# Fitting a minibinder to a fungal polysaccharide monooxygenase

Our target was lytic polysaccharide monooxygenase B from Aspergillus fumigatus, a member of the AA9 family of copper enzymes that cleave polysaccharides. The site lay almost entirely on loops, rich in histidines and other polar side chains.

Here is the target sequence: HGFVSGIVADGKYYGGYLVNQYPYMSNPPDTIAWSTTATDLGFVDGTGYQSPDIICHRDAKNGKLTATVAAGSQIEFQWTTWPESHHGPLITYLAPCNGDCATVDKTTLKFVKIAAQGLIDGSNPPGVWADDEMIANNNTATVTIPASYAPGNYVLRHEIIALHSAGNLNGAQNYPQCFNIQITGGGSAQGSGTAGTSLYKNTDPGIKFDIYSDLSGGYPIPGPALFNA

And here is the starting design, a helical minibinder of 74 residues: QRRQIRRGMEQFFKDLMDELEEAQQQPGGDEEAIAQARENLRNYMEKLTPEERAMFRQIMREMMRRGRFRRFLR

Backbone model:
Amino acid sequence: HGFVSGIVADGKYYGGYLVNQYPYMSNPPDTIAWSTTATDLGFVDGTGYQSPDIICHRDAKNGKLTATVAAGSQIEFQWTTWPESHHGPLITYLAPCNGDCATVDKTTLKFVKIAAQGLIDGSNPPGVWADDEMIANNNTATVTIPASYAPGNYVLRHEIIALHSAGNLNGAQNYPQCFNIQITGGGSAQGSGTAGTSLYKNTDPGIKFDIYSDLSGGYPIPGPALFNA
Amino acid sequence: QRRQIRRGMEQFFKDLMDELEEAQQQPGGDEEAIAQARENLRNYMEKLTPEERAMFRQIMREMMRRGRFRRFLR
């Protein structure tokens, strides 16, 4: 259980949606992060993969603000203390808003995978995973916006999939975190997107996957193919 | 090799117990987390050889005696 408490983009800090505080406030601050009702700090499982809740978490509503970030720059995602048992991949997507991200209908978003890291060392199950390295890096993950990516308004979707119960159907735990960004500079490159409700199936080989058995065959990272510039 | 296998079993059981401890911090989480933990344990043990199961049962007993995990066996 956990969430992104904030991000650093182009050296500037942006607070996240503090789901453990903001739902209980009468006038919470506006953020670049999308809101959620996941006050249990929890997840979306495979029963929800075709529901709008997979897009930006349970009952998500648009962030009201937008962070400006240069193409080619690095974004730092600061997670709350991530449980050591929650081994899994980190996956990051961009979806063009084609207008103002504060008002876009999330069901129209088409996500392009721009970064993914999964199993790092499978020699000793449960292995060393992307989020194990994140824990060792002060609960922080970094992603580079492709330098050739087209400028514009995007939803940045950053996600952990925890696999410690993923040997069972619907046991994988998805923690999608969404932020409004405006990419500046860059080029004309962009990928074909995938609707959020089409990213995953609960039977995908990287979703129903036993991390406590032999890992010598590697890990098939879920979702569409990685964007190539 | 046997030391490596033993470490993997200890890590599995630690992960199982850490998930149960996390669930205790959430309203209504204990019942579902216990059911999930029992299913995870069953699936794990089914993939072990008889020798590995015996080793794993010994590891569980040892880790439970340390006090941290005594409540799961009830």
């Amino acid at each position: 259980h956990g969430f992104v408490s904030g991000i650093v983009a182009d050296g500037k800090y942006y607070g996240g949606y503090l789901v453990n505080q903001y739902p209980y406030m009468s006038n919470p601050p506006d953020t670049i992060a999308w809101s959620t009702t996941a006050t249990d700090l929890g997840f979306v499982d495979g029963t929800g993969y075709q529901s709008p809740d997979i897009i930006c978490h349970r009952d998500a509503k648009n962030g009201k603000l937008t962070a400006t970030v240069a193409a080619g720059s690095q974004i730092e995602f600061q997670w709350t203390t991530w449980p050591e048992s929650h081994h899994g991949p980190l996956i990051t997507y961009l979806a063009p808003c084609n207008g103002d991200c504060a008002t876009v209908d999330k069901t129209t978003l088409k996500f392009v995978k721009i970064a993914a890291q999964g199993l790092i060392d499978g020699s000793n199950p449960p292995g060393v995973w992307a989020d194990d390295e994140m824990i060792a890096n002060n609960n922080t993950a970094t992603v580079t916006i492709p330098a050739s990516y087209a400028p514009g308004n995007y939803v940045l979707r950053h996600e952990i999939i925890a696999l410690h119960s993923a040997g069972n159907l619907n046991g994988a735990q998805n923690y999608p975190q969404c932020f409004n960004i405006q990419i500046t500079g860059g080029g004309s490159a962009q990928g074909s997107g995938t609707a959020g409700t089409s990213l995953y199936k609960n039977t995908d080989p990287g979703i129903k996957f036993d991390i406590y058995s032999d890992l010598s065959g590697g890990y098939p990272i879920p979702g569409p193919a990685l964007f190539n510039a | 090799q046997r030391r490596q296998i033993r470490r993997g079993m200890e890590q599995f059981f630690k992960d199982l117990m850490d998930e149960l401890e996390e669930a205790q911090q959430q309203p209504g989480g204990d019942e579902e987390a216990i059911a999930q933990a029992r299913e995870n344990l069953r699936n794990y043990m089914e993939k072990l050889t008889p020798e590995e199961r015996a080793m794993f049962r010994q590891i569980m007993r040892e880790m439970m005696r340390r006090g941290r995990f005594r409540r799961f066996l009830r």

Nothing was measured in a lab; every structure and every outcome was a computed prediction.

At the outset, the binder's first helix ran from target Asn124 and Pro126, past Tyr212, to His164 and His1. Its second helix lay against target Ser165 and Asn168. Each mutant was built on the best design so far, which I'll call the incumbent, and compared with it.

## The ends of the first helix

With Q4K, the binder was expected to bind more tightly. Binder Gln4, early in the first helix, had hydrogen-bonded to target Asn124, whereas lysine only grazed Ser123 and Asn124. That hardly explained a gain, but distant contacts shifted too. Target His86 traded its hydrogen bond with binder Glu22 for one with Glu19, and binder Asp30 gained one to target His1. The benefit may have come from that rearrangement, and Q4K was carried forward.

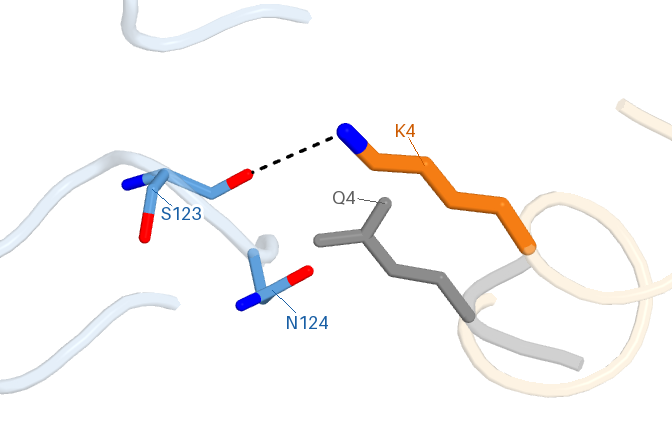
Q4K beside target Ser123 and Asn124, with the old side chain in gray, the new one in orange and target residues in blue. Here and below, any dashes link polar atoms that lie close in one sampled model; some don't hold up in repeat predictions, and the text doesn't count them.

Honestly, the D30N and R66E mutant looked like a big step backward in the prediction. Binder Asp30, in the loop after the first helix, lost its hold on target His1 when it became asparagine. Position 66, in the third helix, made no lasting target contact as either residue. That pointed toward D30N, although the pair alone could not settle the blame. Neither mutation was kept.

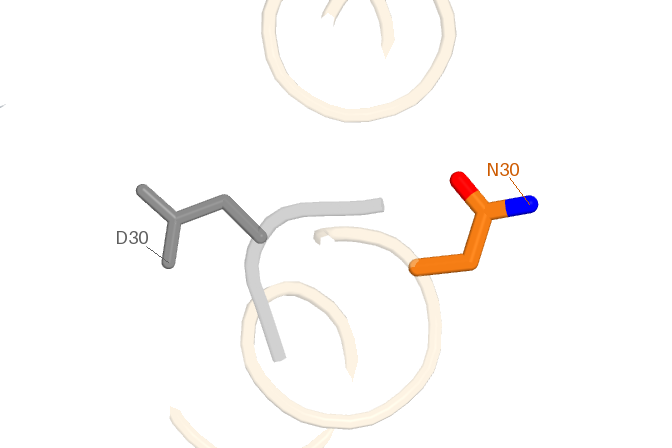
D30N, with the old binder laid onto the new pose and no target residue near enough to draw.

## The polar middle of the interface

When N43S was introduced, the modelled complex was tighter. Binder Asn43, in the second helix, had rested against target Asn168 and hydrogen-bonded to it. Serine kept the bond with less bulk, while binder Asn40 lost its own bond to Asn168. Perhaps the shorter side chain fitted more easily, though the contacts gave no clear reason. Ser43 joined Lys4 in the incumbent.

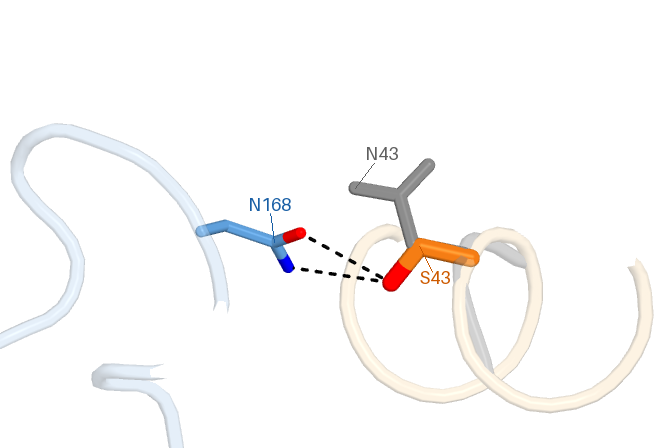
N43S beside target Asn168.

For D18E, predicted affinity was similar to the incumbent's. Binder Asp18, in the first helix, had only brushed target Ser85. Glutamate, one carbon longer, reached Pro83 and Ser85 and hydrogen-bonded to the backbone of Glu84 and Ser85. It also brought a negative charge close to target Glu84, which may have offset those gains. The incumbent stayed.

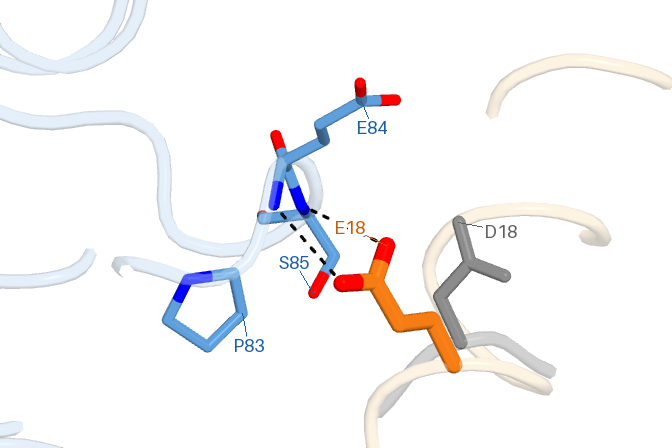
D18E beside target Pro83, Glu84 and Ser85.

With N40S, the binder was expected to bind about as tightly as before. Binder Asn40, in the second helix, had bonded to the backbone of target His164 and leaned on Ser165, and serine scarcely reached either. Meanwhile, binder Asp18 picked up a hydrogen bond to target Ser85, possibly in compensation. Asn40 was retained.

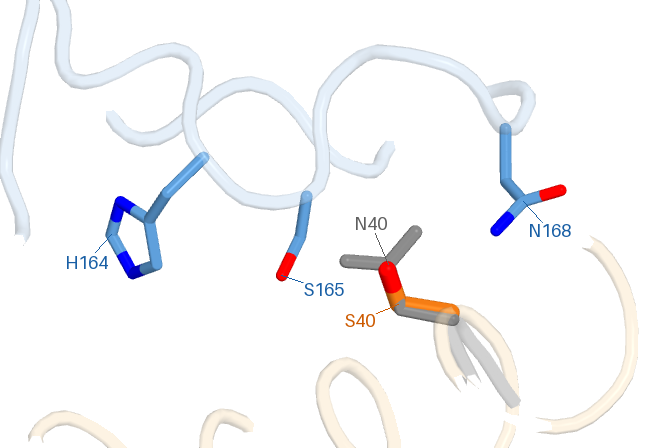
N40S near target His164, Ser165 and Asn168.

The D18E and A33E mutant looked, in the prediction, like a step backward. Binder Glu18 again engaged the target loop from Pro83 to Ser85. In the second helix, Ala33 had sat against target Phe43, and glutamate gave that up for a faint touch on His1. Binder Glu19 also lost its bonds to target His86 and Gln173. Since D18E alone had been neutral, A33E was the likely cause, perhaps because a charged group suited the aromatic ring less well than a methyl. Both were dropped.

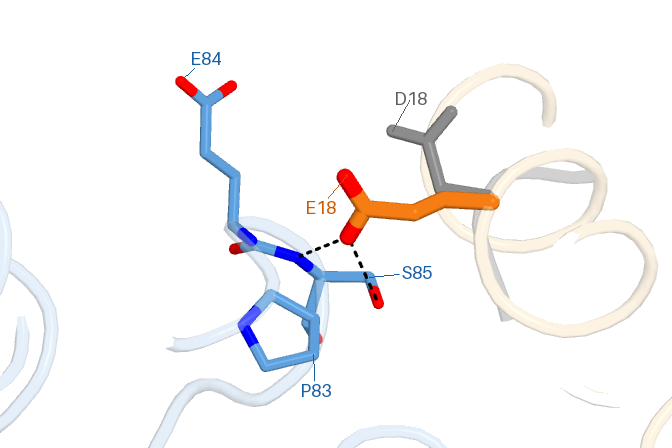
D18E, in the mutant also carrying A33E, beside target Pro83, Glu84 and Ser85.

## Around target Tyr212 and along the second helix

When F12Y and A37N were introduced, the complex was predicted to be far weaker. Binder Phe12 had lain against target Tyr212, and Ala37, in the second helix, had just skimmed Ser165. The mutant could not be placed reliably on the target, so I have no new contacts to describe. Both mutations added size and polarity, and either might have disturbed the fit. Neither was kept.

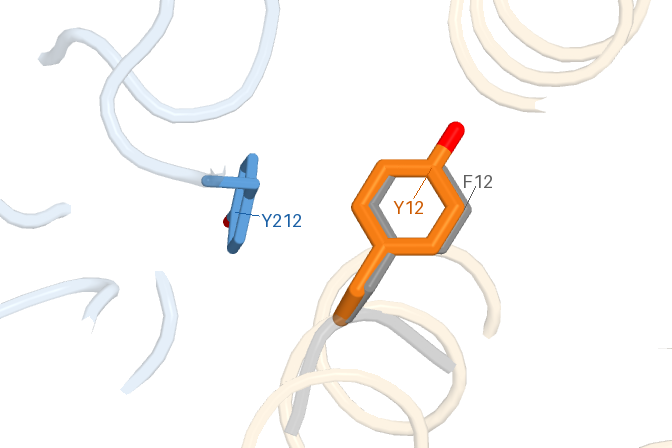
F12Y beside target Tyr212.

For Q11I with S43Y, computed affinity was far lower than the incumbent's. Binder Gln11 had rested on target Pro126, and Ser43 had bonded to Asn168. Again, no trustworthy arrangement emerged. A tyrosine may have been too large where serine had outdone asparagine, but the branched isoleucine could also have been responsible. The pair was discarded.

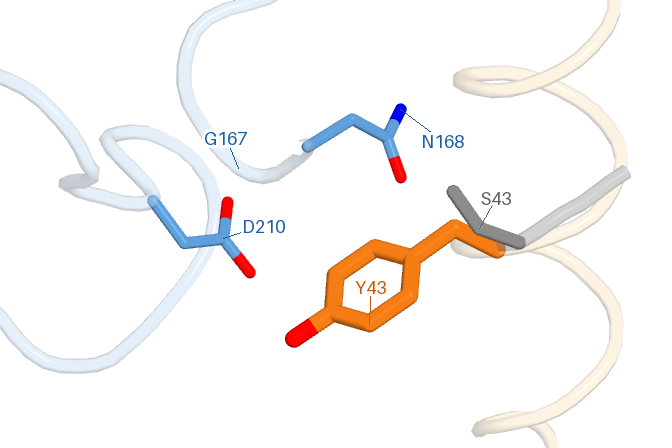
S43Y near target Gly167, Asn168 and Asp210.

With D15H, the binder was expected to bind far less tightly. Binder Asp15, midway along the first helix, had nestled against target Ser85 and Tyr212 and hydrogen-bonded to His87 and Tyr212. With histidine there, the binder's position became uncertain. A larger, mostly neutral ring probably could not replace a compact carboxylate bridging those partners, and Asp15 stayed.

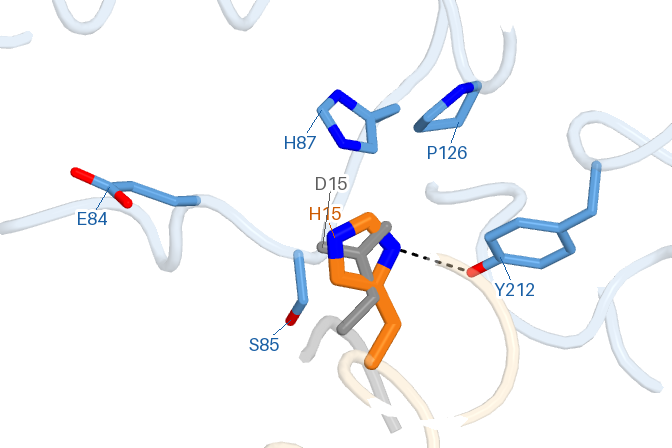
D15H among target Glu84, Ser85, His87, Pro126 and Tyr212.

## The target's histidine cluster and its surroundings

Honestly, the E22Y mutant looked like a large predicted setback. Binder Glu22, late in the first helix, had hydrogen-bonded to both the backbone and the side chain of target His1. Tyrosine kept only the contact with Pro83, and binder Asp15 and Glu19 lost their respective bonds to target His87 and His86. The acid seemed to support a wider polar network, and it remained in place.

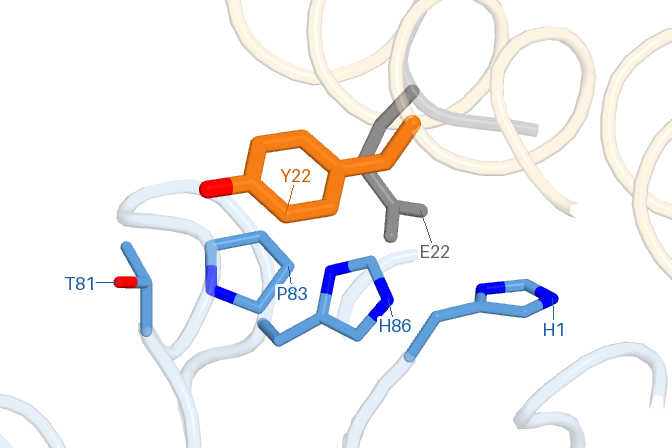
E22Y among target His1, Thr81, Pro83 and His86.

When E19Q was introduced, the complex's predicted strength was about the same. Binder Glu19 had hydrogen-bonded to target His86, His164 and Gln173, while glutamine merely lay against His164. The binder shifted, its Asp30 leaving target His1 as Lys4 bonded to the backbone of target Ser123 and Asp18 to Ser85. Those new bonds may have balanced the losses. The incumbent kept Glu19.

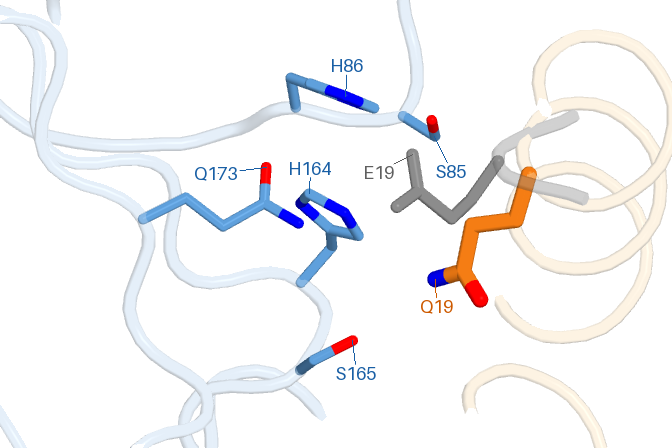
E19Q among target Ser85, His86, His164, Ser165 and Gln173.

For A37I, predicted affinity was far lower than the incumbent's. Isoleucine lost the slight contact that binder Ala37 had with target Ser165. Although some bonds formed elsewhere, binder Glu19 lost its bond to target His86, and Asp30 its bond to His1. Extra bulk may have altered how the helices sat, which would also fit the earlier mutant containing A37N. Alanine stayed.

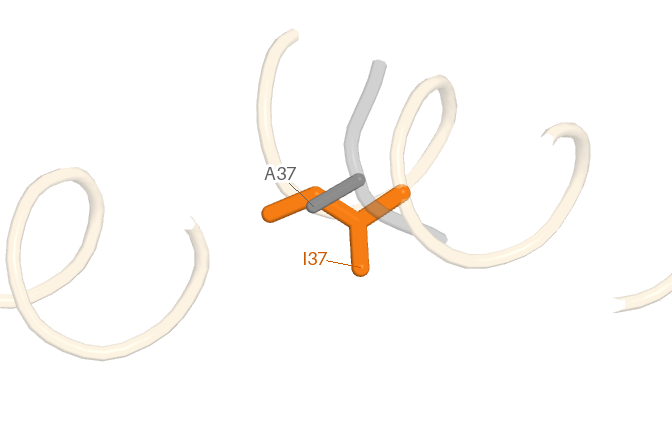
A37I, with no target residue near enough to draw.

With D30N alone, the binder was expected to bind far less tightly. Binder Asp30 had touched and hydrogen-bonded to target His1, despite the like charge of target Asp40 nearby. Asparagine removed that charge but held no stable contact. Binder Glu22 also lost a bond to His1, and Ala33 left target Phe43. The carboxylate apparently helped seat this end of the binder, and it was kept. The earlier large loss therefore did not need R66E to explain it.

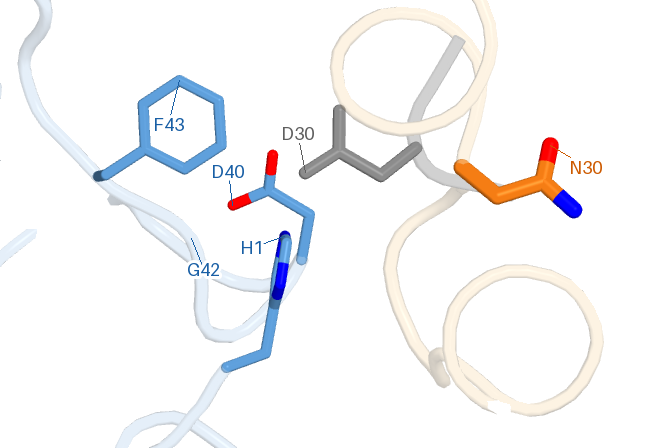
D30N near target His1, Asp40, Gly42 and Phe43.

## The face of the first helix

The G8I and D18E mutant looked like an improvement in the prediction. Binder Gly8 had made no lasting contact, whereas isoleucine settled against target Pro125 and Tyr212, and neighbouring binder Arg7 gained a bond to the Pro125 backbone. Binder Glu18 lay against target Ser85, still near the charge of Glu84. Because D18E alone had changed little, the new nonpolar contact was the likelier source, perhaps helped by removing a flexible glycine from a helix. G8I was never tried alone, however, so the two may have cooperated. Both were carried forward.

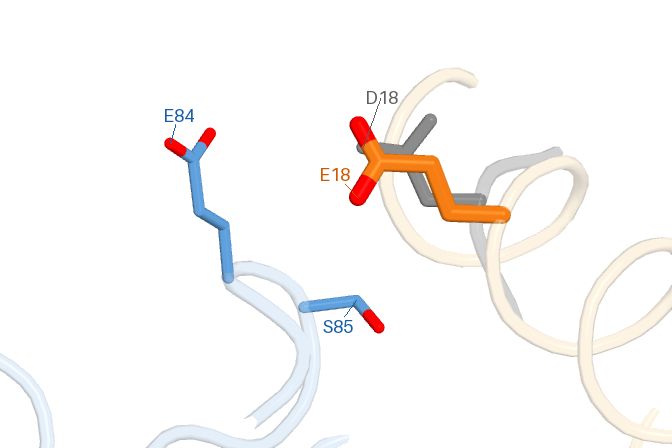
D18E, in the mutant also carrying G8I, beside target Glu84 and Ser85.

## The interface as a whole

The best design carried Q4K, G8I, D18E and N43S. It was predicted to bind far better than the start, with a confidently modelled interface.

Here is its sequence: QRRKIRRIMEQFFKDLMEELEEAQQQPGGDEEAIAQARENLRSYMEKLTPEERAMFRQIMREMMRRGRFRRFLR

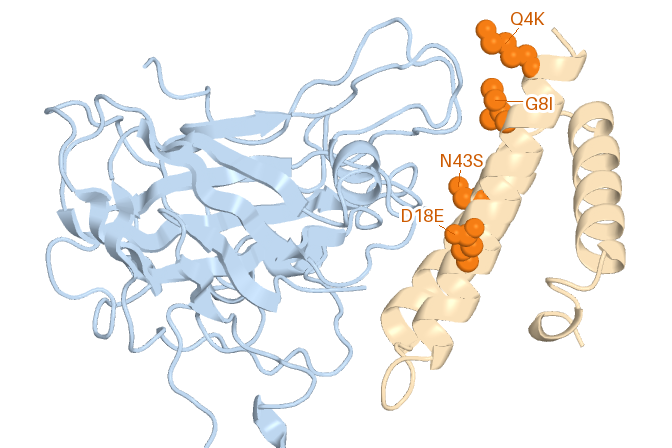
The final complex, with the target in pale blue, the binder in pale orange and side chains that differ from the start as orange spheres.

So what did this target want from a binder? The predictions favored acidic side chains facing its histidines: binder Asp15 at target His87 and Tyr212, and binder Glu22 and Asp30 at target His1. They also favored a design with nonpolar contacts on either side, from binder Ile8 and Phe12 to target Tyr212, from Ile8 to Pro125, and from Ala33 to Phe43. Along the second helix they preferred small residues, alanine at 37 and a hydrogen-bonding serine at 43. Lysine was favored at binder position 4 for less obvious reasons, while positions 18, 19 and 40 tolerated the conservative polar swaps tried.

The changes to avoid, going by these predictions, were a ring in place of the acid at binder position 15 or 22, a neutral amide at 30, added bulk at 37, and probably a glutamate at 33.